The starting design is an 85-residue minibinder that lays its second and third helices against a bacterial DUF985 domain-containing protein. All structures and binding effects described here are computed predictions, and none has been measured.

Target sequence: MTLPTERPPTADELATQLGLAPHPEGGFYRETYRASTMVDTPRGPRAASTAIYFLVPRGAFSALHRIASDEVWHHYAGAALRVVRIAEDGARGDLVIGPGGAPQGVVEAGAWFGATIEGDGDWALVGCTVAPGFDFADFELAQRADLIARFPQHAQVITALTRS

Starting design: MSEAERRLRALEAKLRRAMEERDLESPARLLEEYVAYMRYARANGAPPELTERAARALGEFVEVMGRIAVEEMRRRGLRRFRGLR

Here is the predicted structure of the unmutated complex.
Amino acid sequence: MTLPTERPPTADELATQLGLAPHPEGGFYRETYRASTMVDTPRGPRAASTAIYFLVPRGAFSALHRIASDEVWHHYAGAALRVVRIAEDGARGDLVIGPGGAPQGVVEAGAWFGATIEGDGDWALVGCTVAPGFDFADFELAQRADLIARFPQHAQVITALTRS
Amino acid sequence: MSEAERRLRALEAKLRRAMEERDLESPARLLEEYVAYMRYARANGAPPELTERAARALGEFVEVMGRIAVEEMRRRGLRRFRGLR
């Protein structure tokens, strides 16, 4: 199928086409998969796996947060994302997902992570898979002052990737 | 009523009101309030049933507000972006 000779969609148009909703951490998302199989975890039962589409427009960011499961990022289209990843011990290890980097990468459970556009392009579309599956009971959004107090060596990036 | 339950009921009321009013500007703020509640509840040894209830309430809120946001984005698209900035 040949696409029309129109410009690429805007982030808002793409979010509308794909049925993506604003995510509280930033960006737009839709859960595309939630396993019917449940597994026991120390924090209670969880779906075996969940997956989302995640869209990050230029000028927006995924705020620093952490969860109790590993999260794999998969590039689908558009610009690359820089995924800032701060381990519990304070070691920083960024991932570049998409053009100029790798097609996928892992953020390990308990690491603080956030994301913003890397390089050219007005948006990035990725998939994120979480196993055991996502639950808000495991979700913690970074508080800027608290995280800076814990990791003062990363104050600049923490300021850039928090909303308060 | 325990303080942890009182605070949870206050959060639940805000979530319900935002859903009823279709307040698309509230989700980021209410997520921060949820996070604050969970920190408070865990530091004060609240029963696990309260934190589980809070997580379910937030999950429902995010799902409902997401559907409302998608509806609004689609309505704006049908108007050829008149409702977009």

On binder helix 2, L31 rests on target P24 and F139, and V35 on target L141. Binder Y34 and R42 hydrogen-bond to the target backbone at F136 and A137 respectively, while R39 forms a salt bridge with target D146. On helix 3, A55, L58 and V62 gather around target F136, and A69 and V70 reach target G19, A21 and P22.

The mutant with E32→I, R39→M and A69→Q is likely a large setback. It cannot be placed reliably on the target, so only the old contacts offer clues. Methionine cannot keep the salt bridge to target D146, and glutamine may crowd target P22, but neither effect is isolated.

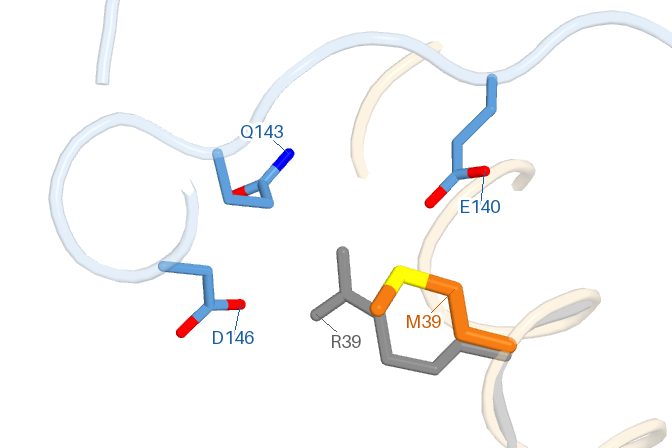
R39→M near target E140, Q143 and D146, with the mutant overlaid on the earlier pose, the old side chain gray, the new one orange and target residues blue. Dashes in these pictures mark polar contacts in a single prediction; the discussion ignores those that don't recur across predictions.

With G66→L, R74→I and R85→K, predicted binding deteriorates sharply versus the starting design. No dependable complex emerges. Binder G66 only grazes target A21, yet there may be too little room there for leucine. The replaced arginines have little or no target contact to lose.

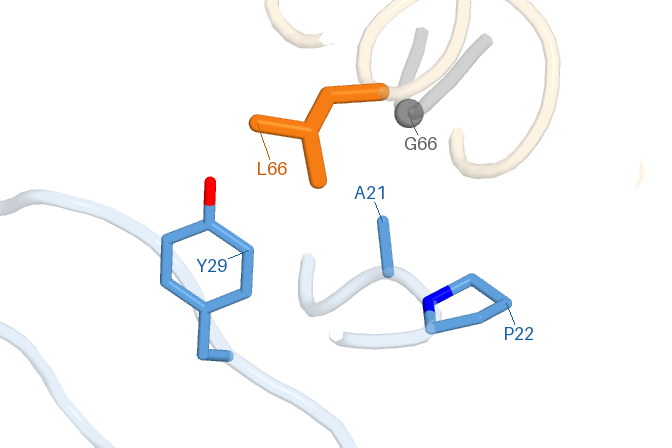
G66→L beside target A21, P22 and Y29.

For this binder, combining M38→F, R39→A, M73→S and R85→L is predicted to hinder binding greatly. The mutant's position is uncertain. Alanine cannot pair with target D146, and a rigid ring may fit poorly where flexible M38 brushes target A137.

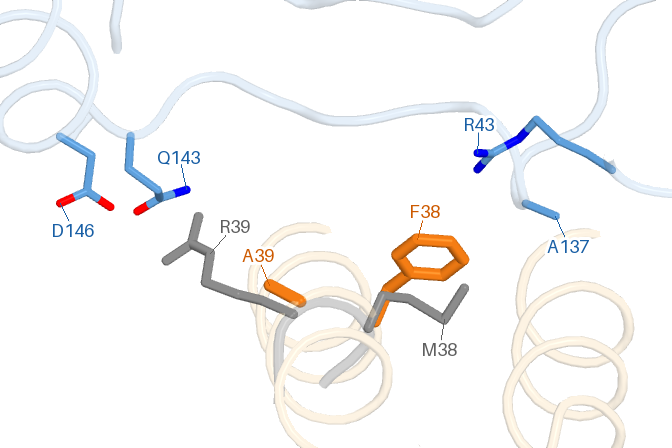
R39→A and M38→F, overlaid on the earlier pose, with target R43, A137, Q143 and D146.

The set L31→K, V62→A and F81→K is likely a major setback. No clear binding mode is found. Lysine brings charge to the nonpolar patch at target P24 and F139, while alanine offers less surface to target Y29 and F136. Either could undermine the hydrophobic center of the interface.

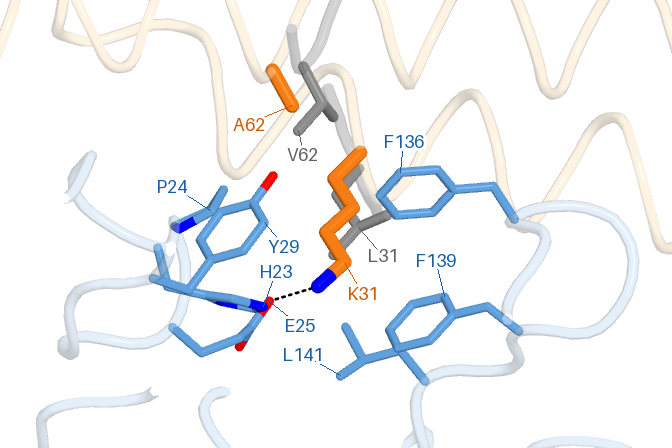
L31→K and V62→A among target P24, Y29, F136, F139 and L141.

With L31→I, R39→H and L84→N, modelled binding falls far below that of the starting design. The placement is again unreliable. Isoleucine branches closer to the backbone than leucine and may sit badly on target P24 and F139. Histidine, shorter and mostly neutral, is a poor substitute for arginine opposite target D146.

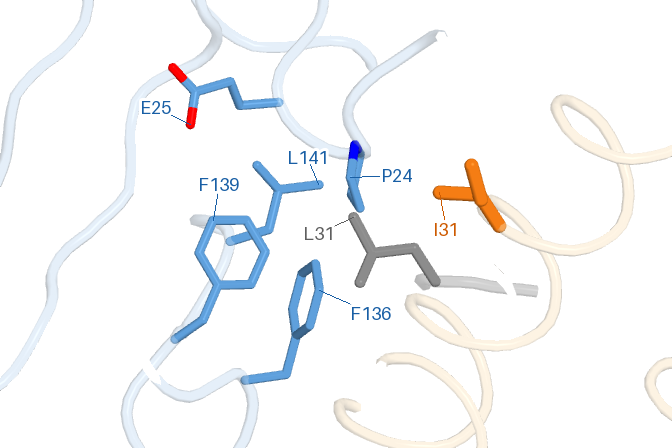
L31→I with target P24, E25, F136, F139 and L141.

For this binder, V70→L, R79→K and R82→Y together are predicted to help binding greatly. In the binder's tail, R82 has no lasting contact, whereas Y82 lies along target P22, H23 and P24 and hydrogen-bonds to the P22 backbone. Aromatic rings stack well on prolines, so this is a plausible source of the gain, though the binder also shifts. L70 keeps the contact with target G19 but not A21, and position 79 stays unengaged. All three replacements carry forward into the best design so far.

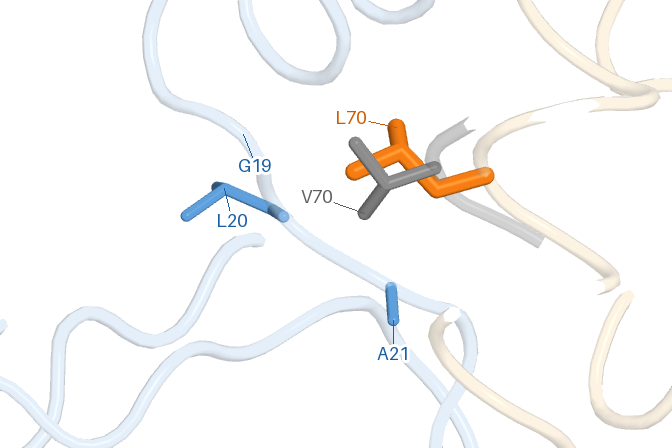
V70→L next to target G19, L20 and A21.

The combination of Y40→W, R42→K and L78→A is likely a wash. Position 40 remains off the interface. K42 loses the hydrogen bond to target A137 but also escapes the like charge of target R43, effects that may cancel. A78 gives up only a faint touch on target D12. The mutant is not kept.

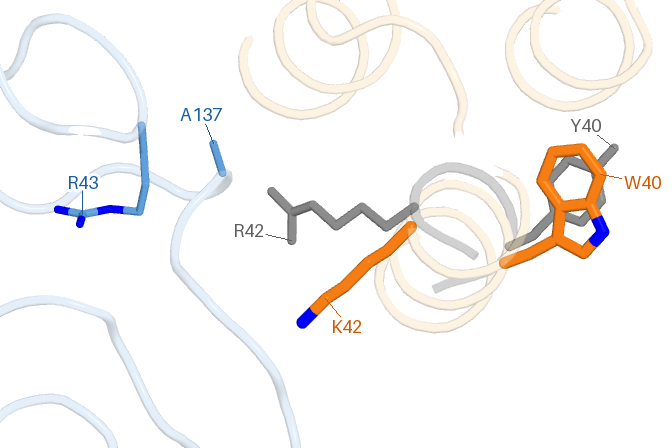
R42→K and Y40→W, shown with target R43 and A137.

With R39→V, R42→H, G59→I and L78→A, predicted binding deteriorates severely versus the best design so far. There is no trustworthy pose to inspect. Valine cannot bridge to target D146, and isoleucine may collide with target F136, which binder G59 only skims.

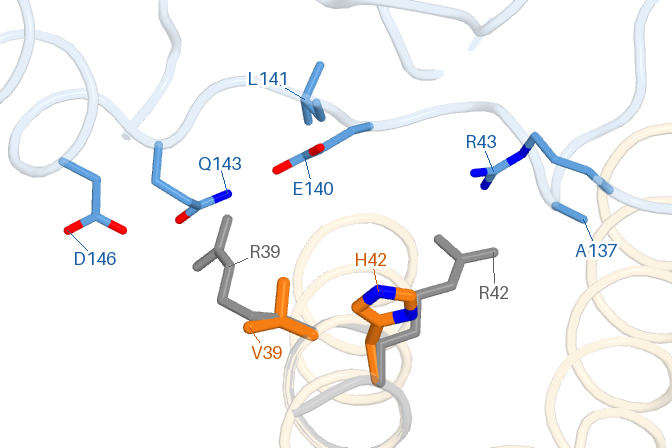
R42→H and R39→V, superimposed on the earlier pose, near target R43, A137, E140 and D146.

For this binder, the trio M73→N, Y82→R and R85→Q is expected to hinder binding badly. Binder M73 leans on target F28, whereas the shorter, polar asparagine merely brushes target T16. Restoring R82 removes the hold on target P22 through P24, Q85 loses only glancing contacts, and the binder moves. The result fits a need for nonpolar packing at this end, without separating positions 73 and 82.

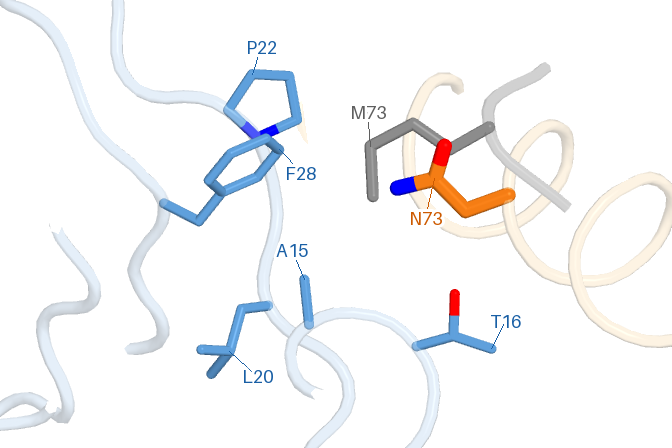
M73→N amid target A15, T16, L20, P22 and F28.

The mutant carrying V35→S, R42→K, P48→R and L78→A is likely a large improvement. S35 still sits against target L141 and adds a hydrogen bond to its backbone, which valine's side chain cannot make. Unlike the proline, R48 reaches the target, bonding to the P42 backbone and lying against R43. K42 here keeps the bond to target A137 without the close like charge, and A78 makes no lasting contact.

Elsewhere, binder E32 settles on target L141, M38 meets target A137, and R39 trades target D146 for E140. Because R42→K and L78→A also appear in a neutral mutant, S35 and R48 are the more natural candidates for the gain, but neither is tested alone. All four replacements carry forward.

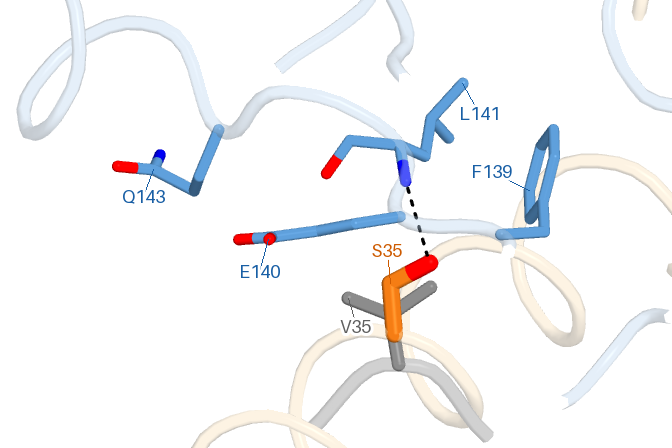
V35→S alongside target F139, E140, L141 and Q143.

With E32→D, L58→I and F81→Q, computed binding holds steady versus the best design so far. The shorter D32 only grazes target L141 and S164, giving up glutamate's packing and hydrogen bond. I58 still meets target F136, while Q81 loses the phenylalanine's contact with target P22. The lost contacts appear dispensable here, and the mutant is not adopted.

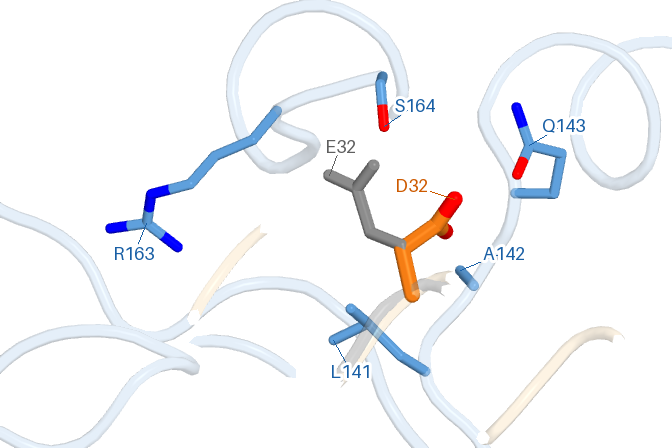
E32→D with target L141, A142, Q143, R163 and S164.

For this binder, the set R48→T, Y82→F and R85→H is predicted to be binding-neutral. F82 covers target P22, H23 and P24 without tyrosine's hydrogen bond, suggesting that the ring matters more than the hydroxyl. T48 lets go of target P42 and R43, so those contacts seem optional, and H85 loses only a marginal touch on target G59. The best design so far is unchanged.

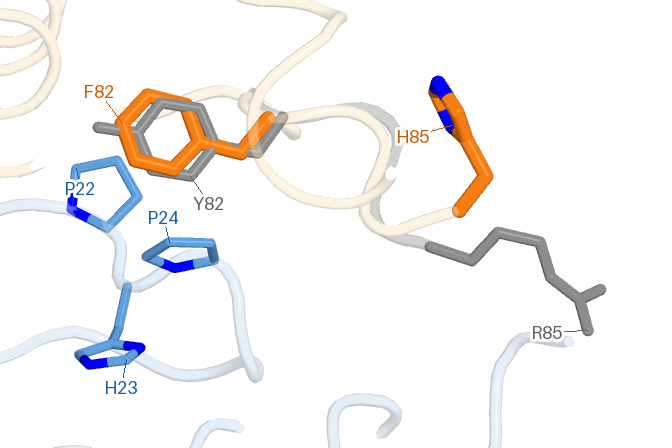
Y82→F and R85→H, shown with target P22, H23 and P24.

Combining L31→Y, V62→L and A69→Y is likely a setback. Y31 no longer contacts target E25, and L62 leaves target Y29, although Y69 adds target A21 and F28. The binder shifts, with E32 releasing target L141 and S164, and Y34 losing its packing on target F136. The larger side chains may be nudging the helices out of their close fit.

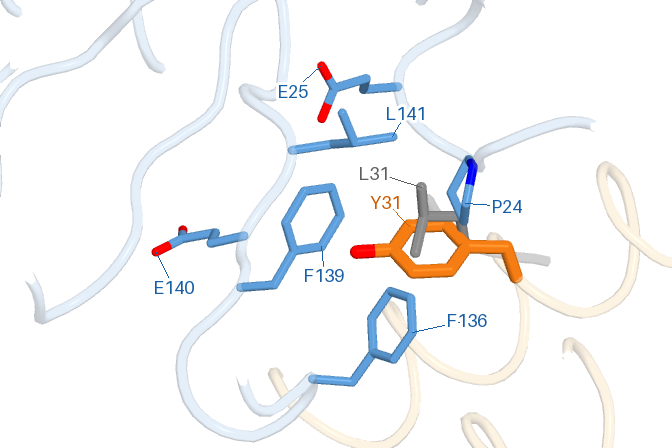
L31→Y surrounded by target P24, E25, F136, F139 and L141.

With K42→R, E52→D, A55→L and L84→V, predicted binding deteriorates steeply versus the best design so far. No credible complex results. Leucine may be too large where binder A55 nestles against target F136 and A137. Arginine may also revive the repulsion from target R43, and valine may fall short of target R163, which binder L84 touches.

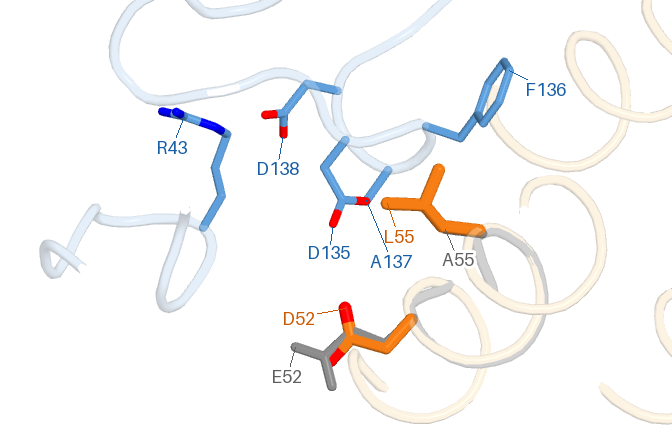
A55→L and E52→D, laid over the earlier pose, with target R43, D135, F136 and A137.

For this binder, M38→I, A55→V and L84→D together are expected to hinder binding severely. I38 loses target A137, and D84 loses target R163 despite their opposite charges. V55 keeps alanine's partners, target F136 and A137, but binder Y34 stops packing against that phenylalanine, and R39 swings from target E140 and L141 back to D146. The branched side chains may disturb the seating of helix 2, though the tail could contribute too.

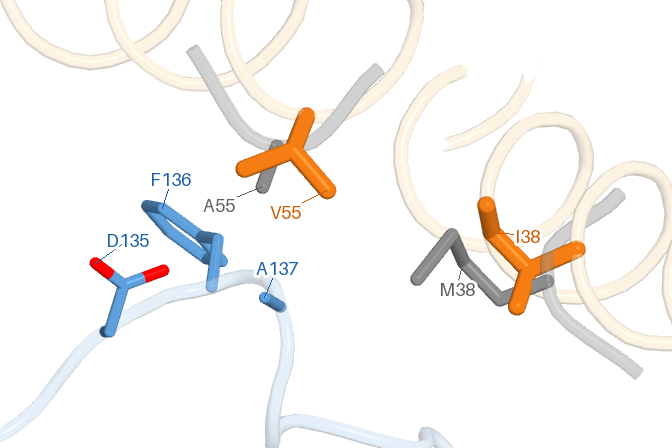
A55→V and M38→I near target D135, F136 and A137.

The best design overall carries V35→S, R42→K, P48→R, V70→L, L78→A, R79→K and R82→Y. It is predicted to bind far better than the starting design, and its interface is modelled with confidence.

Final design: MSEAERRLRALEAKLRRAMEERDLESPARLLEEYSAYMRYAKANGAPRELTERAARALGEFVEVMGRIALEEMRRRGAKRFYGLR

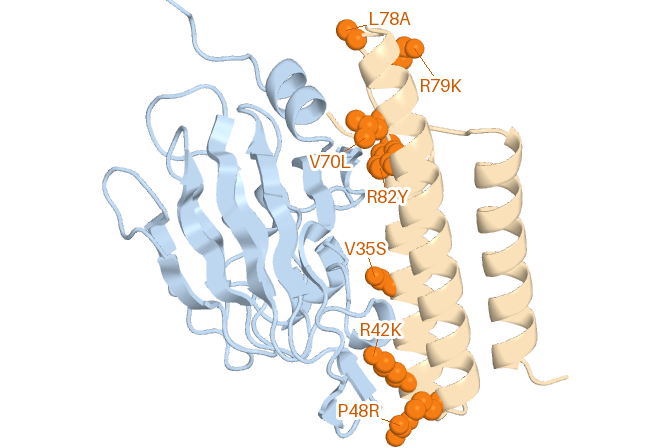
The whole final complex, with the target pale blue, the binder pale orange and side chains that differ from the start as orange spheres.

The predictions favor a closely fitted hydrophobic center, with binder L31, Y34, M38, A55, L58 and V62 covering target P24, Y29, F136, A137, F139 and L141. Beside it, they favor side chains that hydrogen-bond to the target backbone: S35 and R39 at target L141, and K42 at target A137. Binder R39 also pairs with an acidic target residue, and every mutant lacking it fares far worse, though always alongside other replacements. At the other end, they favor an aromatic ring at binder position 82 over target P22 through P24, with nonpolar M73 on target F28 and L84 on target R163.

Binder positions 32, 48, 58, 81 and 85 appear to tolerate some change. With the caution that no replacement is tested singly, the predictions argue against added bulk at binder positions 55, 59, 66 and 69, against charge or a different shape at 31, and against resizing V62 or replacing M38.